# Nanobody mutations against a Kazal-like protein

The target is a Kazal-like domain-containing protein from Myxococcia, and the sequence here may be just one domain of it. Its binding site consists mostly of loops and strands, with a short stretch of helix.

Target sequence: MRHRGLCQDPGQASAGAVGASCGVAGAAKCATGLFCKFPSSARCGATNKPGKCQPRPQACTADYDPVCGCDGKTYANACSAQAAGVSIKSKGGCTAP

Starting nanobody (VHH): QVQLVESGGGLVQAGGSLRLSCAASRSISSFAAMGWYRQAPGKQRELVADIFHNGNTFYADSVKGRFTIARDNAKNTAYLQMNSLKPEDTAVYYCNARDYYDSGYDLWGQGTQVTVSS

In silico complex, binder last:
Amino acid sequence: MRHRGLCQDPGQASAGAVGASCGVAGAAKCATGLFCKFPSSARCGATNKPGKCQPRPQACTADYDPVCGCDGKTYANACSAQAAGVSIKSKGGCTAP
Amino acid sequence: QVQLVESGGGLVQAGGSLRLSCAASRSISSFAAMGWYRQAPGKQRELVADIFHNGNTFYADSVKGRFTIARDNAKNTAYLQMNSLKPEDTAVYYCNARDYYDSGYDLWGQGTQVTVSS
Repeated sequence: MRHRGLCQDPGQASAGAVGASCGVAGAAKCATGLFCKFPSSARCGATNKPGKCQPRPQACTADYDPVCGCDGKTYANACSAQAAGVSIKSKGGCTAP
Repeated sequence: QVQLVESGGGLVQAGGSLRLSCAASRSISSFAAMGWYRQAPGKQRELVADIFHNGNTFYADSVKGRFTIARDNAKNTAYLQMNSLKPEDTAVYYCNARDYYDSGYDLWGQGTQVTVSS
């Protein structure tokens, strides 16, 4: 079933489009090329604060400034995590539980 | 609250040029990256160009050699110089900014229309 477009939406893209809420009950998955970006206050989705669909970076610098991703993996930098579709849990590499 | 405001869009004939500006309400030296995206009717928003804190740039294949992204930290402004414009470049152009460790969402401007007539 279709949804009526909003003034700024390109046709049917309001669900899962850039800026759409995600990562909460009832929300659609983000469109291809986007990922559900959570602010750190959302604790990787644990607080029911929504993420928003945002583009994955298509290129990153080579900076080593590690972060812990919401998937529990250490990334070389925040851009690399986001390119993999992963929000940032914390600065610095992941530590064991 | 940080705001991004685009300007410089308009109607231009194919082969022409436009320069888009994106003014930020805070120092742009604090952003890990700034970029331009575009969205044509019925299509998804797509990356046009990125510029990173270290000055490195990335361009979509469809605009390489025609578009140049730059930033001026003193003016808190990013620019997109668009040359050799084609009707296929017609879209709303959005400025985007991202922090390194920012736990917030990407920052977006309201968009500026670029229309390239044949």

Numbering runs sequentially along each chain, not by an antibody scheme. All structures and effects on binding are computed, not measured. Each variant adds one mutation to the incumbent, the best design so far, and is compared with it.

## CDR3 and the CDR2 face

Is S103Y, in CDR3, expected to increase the binder's affinity for the target?

Prediction: Yes, an increase is expected. Serine only grazes target Phe38, Pro39 and Ser40, and tyrosine likewise just brushes Pro39, Ser40 and Lys91. Next door, however, binder Asp102 gains packing and a salt bridge with target Lys37, plus a hydrogen bond to Gln82. The ring may help indirectly by repositioning the loop. This variant becomes the incumbent.

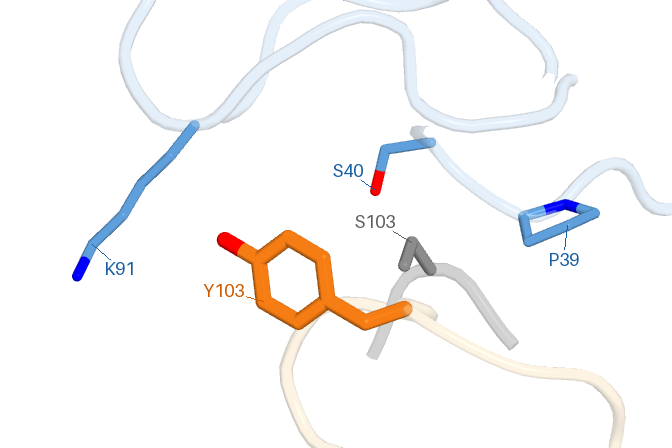
S103Y beside target Pro39, Ser40 and Lys91, with the old side chain gray, the new one orange and target residues blue. Only one of the repeated predictions is pictured each time, with dashes for its possible hydrogen bonds; some don't hold up in repeat predictions, and the text doesn't count them.

True or false: the F58N variant, altered in CDR2, is predicted to bind less tightly than the incumbent.

Prediction: True, far less tightly. Binder Phe58 rests against target Gln58 and Ala59, whereas with asparagine the complex cannot be modelled reliably. A small polar amide is probably a poor substitute for the ring's broad nonpolar face.

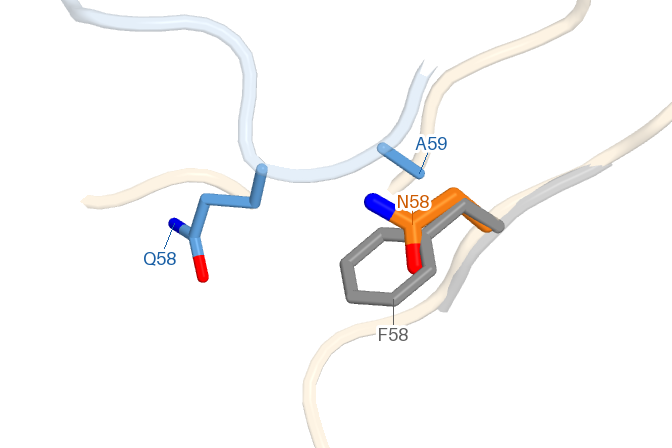
F58N overlaid on the incumbent's pose, with target Gln58 and Ala59.

Suppose the incumbent acquires F52I, also in CDR2. Which way does predicted binding move?

Prediction: Downward, most likely. Isoleucine touches the same target residues as phenylalanine, Ala59, Cys60 and Thr61, so the contacts alone do not explain the drop. A flat ring may fit this stretch more closely than a branched chain.

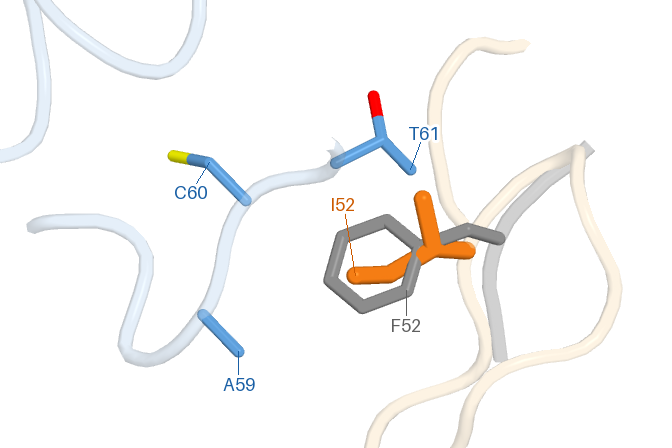
F52I with target Ala59, Cys60 and Thr61.

If D106T is made in CDR3, does predicted binding suffer?

Prediction: Yes, severely. Binder Asp106 forms a salt bridge with target Lys37 and lies against Gln54. Threonine has no charge to offer the lysine, which plausibly explains why no dependable binding arrangement emerges.

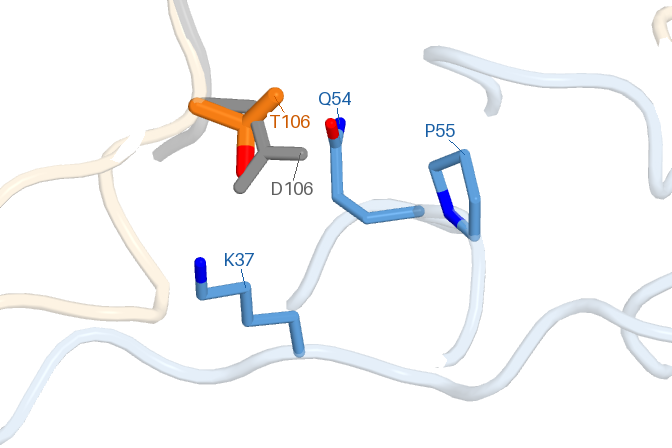
D106T overlaid on the incumbent's pose, with target Lys37, Gln54 and Pro55.

Does the N54G variant, changed in CDR2, gain or lose predicted affinity?

Prediction: It loses affinity. Binder Asn54 only skims target Thr61, and glycine makes no lasting contact. So small a difference hardly accounts for the result, though glycine's flexibility might loosen the loop next to binder Phe52.

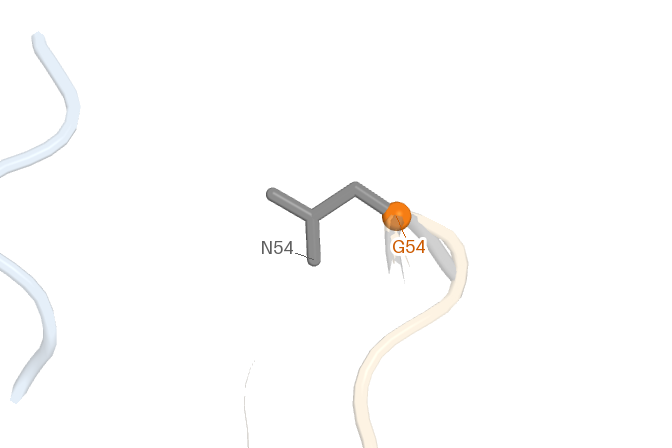
N54G with the old binder overlaid on the new pose and no target residue near enough to draw.

## Binder positions 102 and 58

Is D102T, in CDR3, expected to raise affinity?

Prediction: No, a large decrease is expected. Binder Asp102 packs and pairs its charge with target Lys37 while hydrogen bonding to Gln82. The threonine variant has no trustworthy pose, perhaps because a hydroxyl can form hydrogen bonds but not a salt bridge.

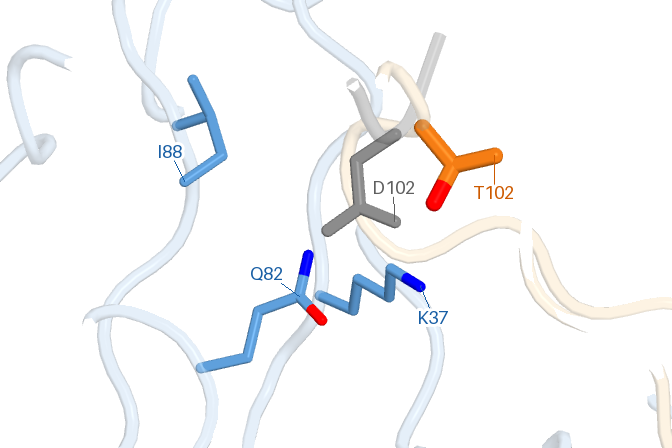
D102T overlaid on the incumbent's pose, with target Lys37, Gln82 and Ile88.

True or false: D102H weakens predicted binding.

Prediction: True, and greatly. The binder's placement becomes uncertain. Histidine is bulkier than aspartate and usually neutral, so it probably cannot take over the links to target Lys37 and Gln82.

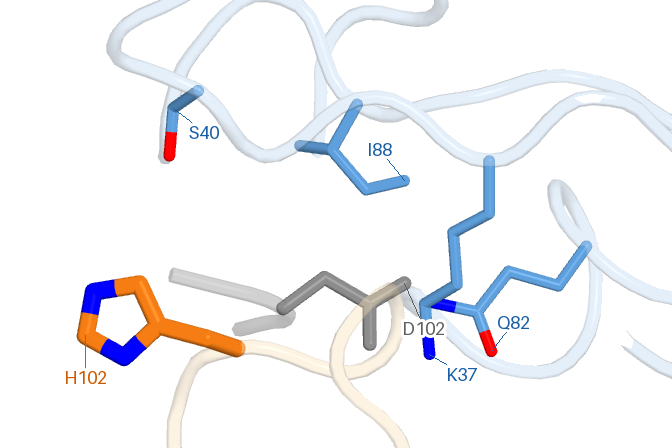
D102H overlaid on the incumbent's pose, with target Lys37, Ser40, Gln82 and Ile88.

Should the incumbent take on D102N, where does predicted binding go?

Prediction: Sharply downward, again without a reliable pose. Asparagine keeps nearly the size and shape of aspartate and can still form hydrogen bonds. That makes it a good test of charge, and it suggests that the negative charge facing target Lys37 is what matters.

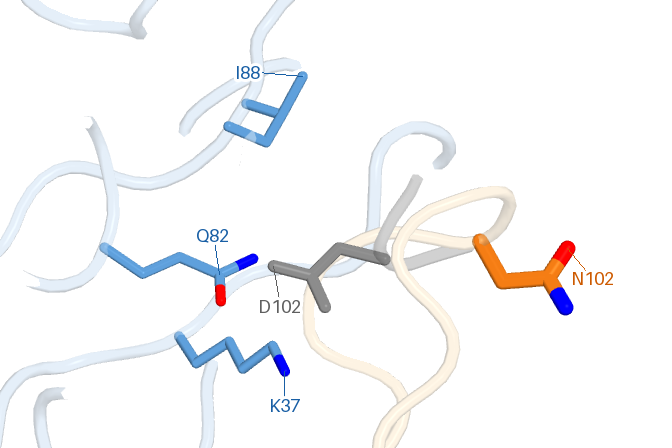
D102N overlaid on the incumbent's pose, with target Lys37, Gln82 and Ile88.

Would F58E, in CDR2, harm predicted binding?

Prediction: Yes, badly. Glutamate replaces the ring lying on target Gln58 and Ala59, and the model finds no convincing complex. Neither target residue offers a positive charge in return. Together with F58N, this points to a need for nonpolar surface here.

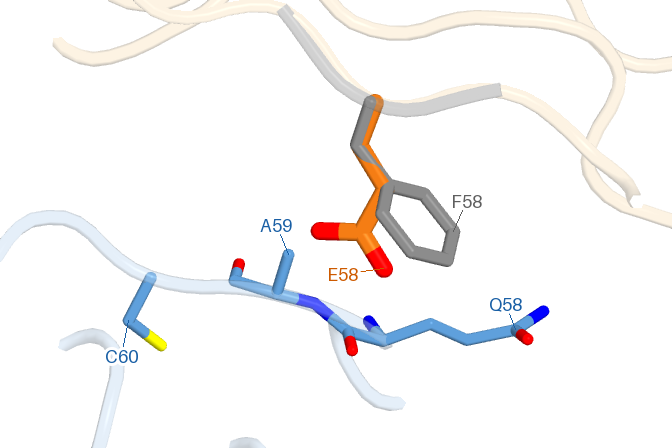
F58E overlaid on the incumbent's pose, with target Gln58, Ala59 and Cys60.

## Binder positions 105, 52 and 102

Compared with the incumbent, does Y105W in CDR3 gain or lose predicted affinity?

Prediction: It loses a great deal. Binder Tyr105 lies against target Pro39, Gly51 and Lys52 and hydrogen bonds to the Pro50 backbone. Tryptophan keeps Pro39 and Lys52 but drops Gly51 and bonds to the Lys37 backbone instead. Binder Tyr101 also loses its hydrogen bond and packing with target Asp65, and binder Asp102 stops packing against target Lys37. The larger ring seems to unsettle the loop.

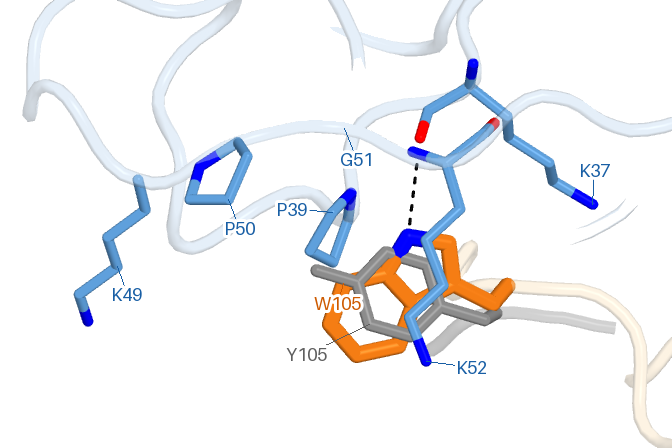
Y105W with target Lys37, Pro39 and Lys49 through Lys52.

Is F52Y, in CDR2, expected to improve affinity?

Prediction: No, a steep fall is expected. Phenylalanine covers target Ala59, Cys60 and Thr61, but tyrosine merely grazes Thr61 and Cys79. Binder Leu47, in the framework, also parts from target Gln58. The only addition is a hydroxyl, so this spot appears to lack room or a polar partner for it.

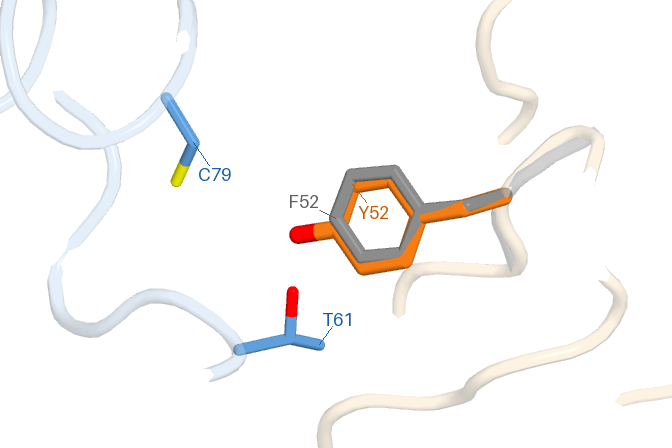
F52Y with the old binder overlaid on the new pose, beside target Thr61 and Cys79.

True or false: the D102M variant is predicted to bind less tightly than the incumbent.

Prediction: True, by a wide margin, and its pose is unresolved. Methionine offers flexible nonpolar bulk but neither aspartate's salt bridge to target Lys37 nor a comparable hydrogen bond to Gln82. As with threonine, histidine and asparagine, the missing charge is the likely cause.

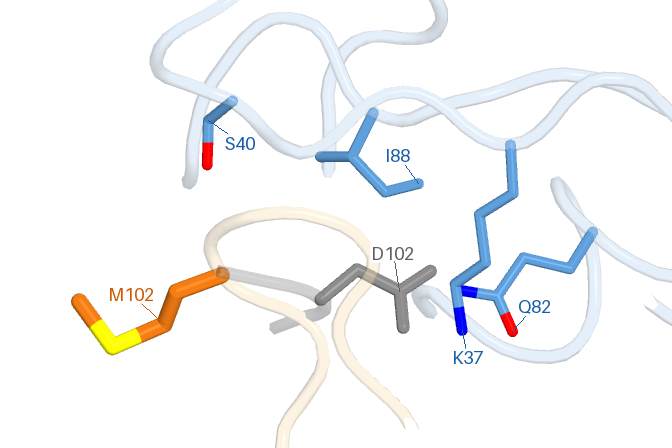
D102M overlaid on the incumbent's pose, with target Lys37, Ser40, Gln82 and Ile88.

Imagine the incumbent with Y105E. In which direction does predicted binding shift?

Prediction: Downward. Glutamate packs against target Lys52 and forms a salt bridge with it, but gives up tyrosine's contacts with Pro39, Pro50 and Gly51. Binder Tyr103 reaches target Ile88, while binder Asp102 loses its hold on target Lys37 and Gln82. The new charge pair apparently cannot repay these losses.

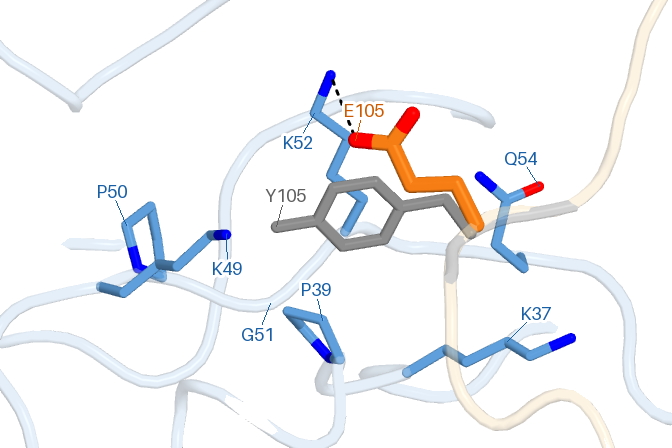
Y105E with target Lys37, Pro39, Lys49 through Lys52, and Gln54.

If Y105N is introduced, does predicted binding suffer?

Prediction: Yes, heavily. Asparagine keeps no stable contact with the target, probably being too short to span tyrosine's patch. Although binder Tyr103 picks up target Ile88, binder Tyr101 lets go of target Asp65, and binder Asp102 loses its hydrogen bond to target Gln82.

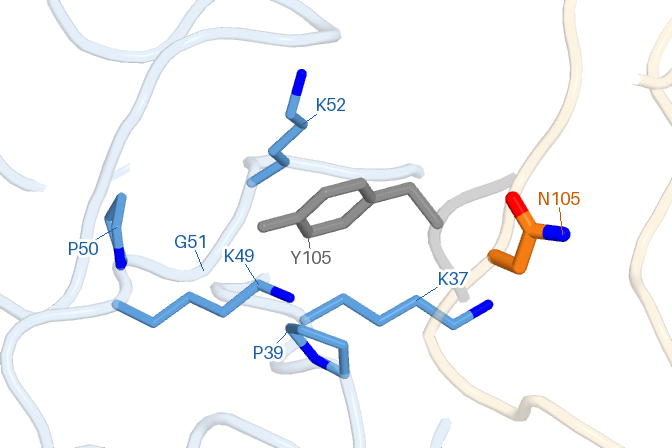
Y105N with target Lys37, Pro39 and Lys49 through Lys52.

Does the Y105T variant come out with more or less predicted affinity?

Prediction: Less, though the drop is milder than with asparagine. Threonine also fails to engage the target, and binder Tyr101 separates from target Asp65 and Lys91. Binder Tyr103, however, now packs against target Val67 and Ala78, and its backbone hydrogen bonds to Gln82. These gains may cushion the loss of the ring.

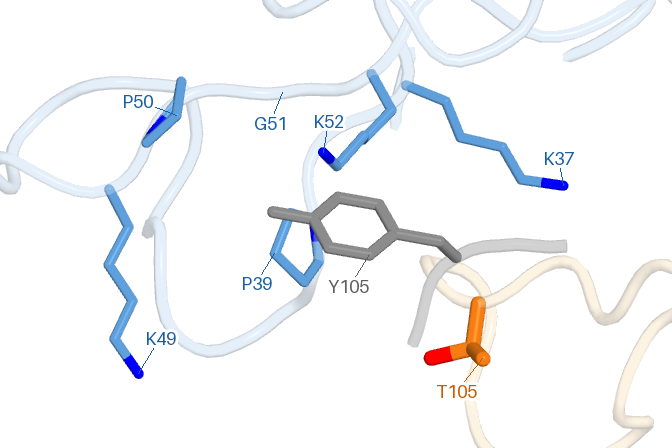
Y105T with target Lys37, Pro39 and Lys49 through Lys52.

## Binder positions 100, 52 and 106

Is Y100K, in CDR3, expected to increase affinity?

Prediction: Yes, it is. Binder Tyr100, hydrogen bonded to target Asp63 in the starting design, only brushes Ala78 in the incumbent, and lysine makes no persistent contact. Elsewhere, binder Arg98 settles against target Pro57 and binder Tyr103 against target Ala78 and Ile88, while binder Tyr101 leaves target Asp65 and Lys91. Replacing a little-used ring may let the loop repack more favorably. This variant becomes the incumbent, carrying both S103Y and Y100K.

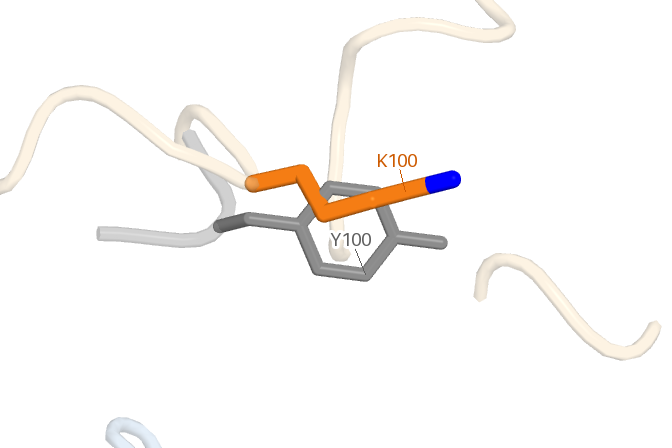
Y100K, with no target residue near enough to draw.

True or false: F52W, in CDR2, lowers predicted affinity relative to the new incumbent.

Prediction: True, drastically. Phenylalanine's fit against target Ala59, Cys60 and Thr61 gives way to a complex that cannot be placed with confidence. Tryptophan may simply be too large, in line with the result for tyrosine.

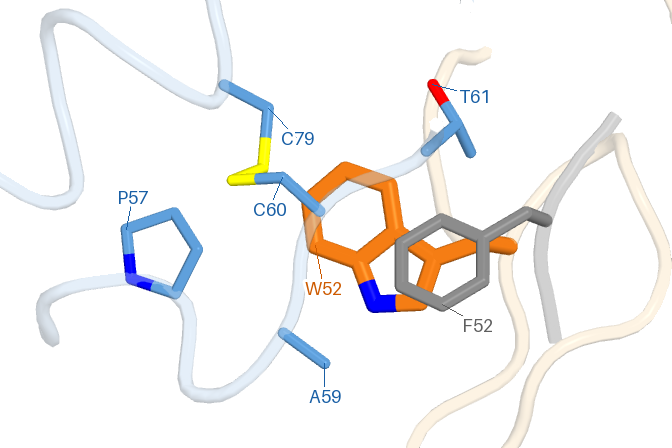
F52W with target Pro57, Ala59, Cys60, Thr61 and Cys79.

Were the incumbent to acquire F52A, which way would predicted binding move?

Prediction: Far downward. Alanine still touches target Ala59 but no longer reaches Cys60 or Thr61. Binder Asp50 gains a hydrogen bond to the backbone of target Gln58, and binder His53 leans on target Thr61. These additions apparently cannot replace the nonpolar surface the ring buries.

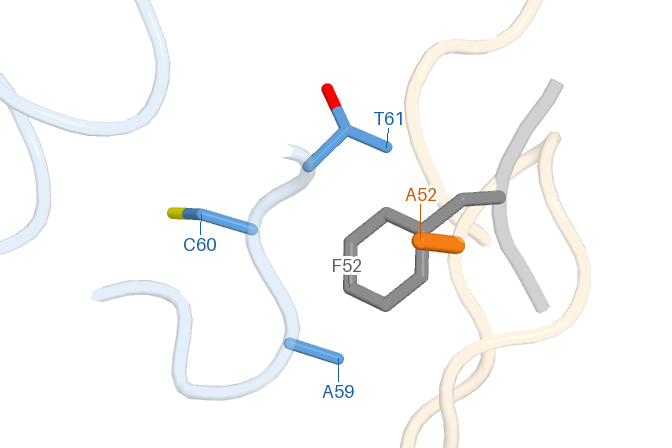
F52A with target Ala59, Cys60 and Thr61.

Does predicted binding suffer if D106W is made in CDR3?

Prediction: Yes, very much. Tryptophan touches target Lys37, Gln54, Pro57 and Gln82, more residues than aspartate does, but the Lys37 salt bridge disappears and the binder shifts. Binder Arg98 comes off target Pro57, and binder Tyr105 loses target Pro39 and its hydrogen bond to the Pro50 backbone. As with threonine, lost charge probably matters, here compounded by bulk.

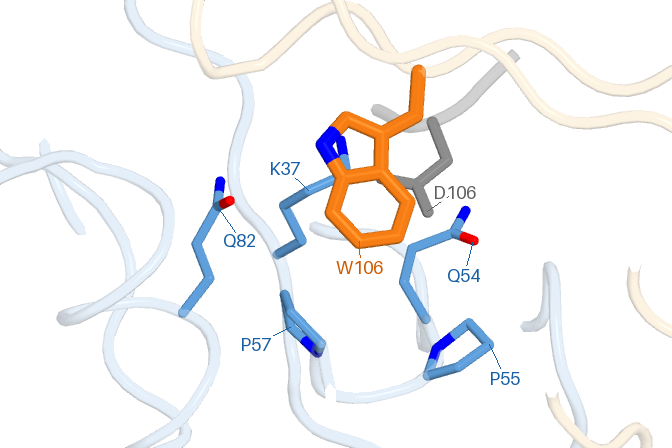
D106W with target Lys37, Gln54, Pro55, Pro57 and Gln82.

## The whole interface

The best design overall carries S103Y and Y100K. It is predicted to bind far better than the starting nanobody, and its interface is modelled with confidence.

Final sequence: QVQLVESGGGLVQAGGSLRLSCAASRSISSFAAMGWYRQAPGKQRELVADIFHNGNTFYADSVKGRFTIARDNAKNTAYLQMNSLKPEDTAVYYCNARDKYDYGYDLWGQGTQVTVSS

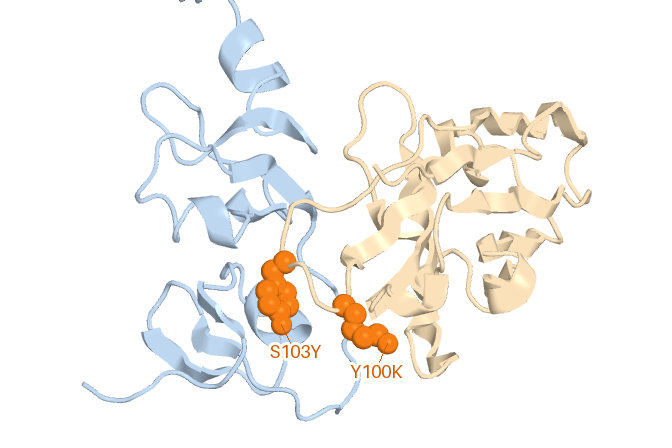
The final complex, with the target pale blue, the binder pale orange and the side chains that differ from the start as orange spheres.

In CDR2, the predictions favor phenylalanine at binder positions 52 and 58, covering the target from Gln58 to Thr61. Position 52 prefers it to both smaller and larger side chains, and position 58 prefers it to the polar ones tried. Binder Asn54 fares better than glycine.

In CDR3, they favor aspartate at 106, paired with target Lys37, and tyrosine at 105, which combines packing on target Pro39, Gly51 and Lys52 with a hydrogen bond to the Pro50 backbone. Aspartate is also favored at 102, although it was tested only before Y100K and is not among the final model's steady contacts. Tyrosine at 103 ends up against target Ala78 and Ile88, while lysine at 100 seems to help indirectly.

Other binder contacts in the final model go untested. Framework residues Tyr37, Arg45, Leu47 and Trp108 together meet target Val18, Gln54, Pro55 and Gln58. Binder Arg98 rests on target Pro57, binder His53 hydrogen bonds to target Asp63, and the backbone of binder Gly104 bonds to target Lys37.

The predictions argue against neutralizing binder Asp102 or Asp106, against replacing the rings at 52, 58 and 105 even with other aromatics where those were tried, and against adding bulk for extra contacts at the cost of a salt bridge.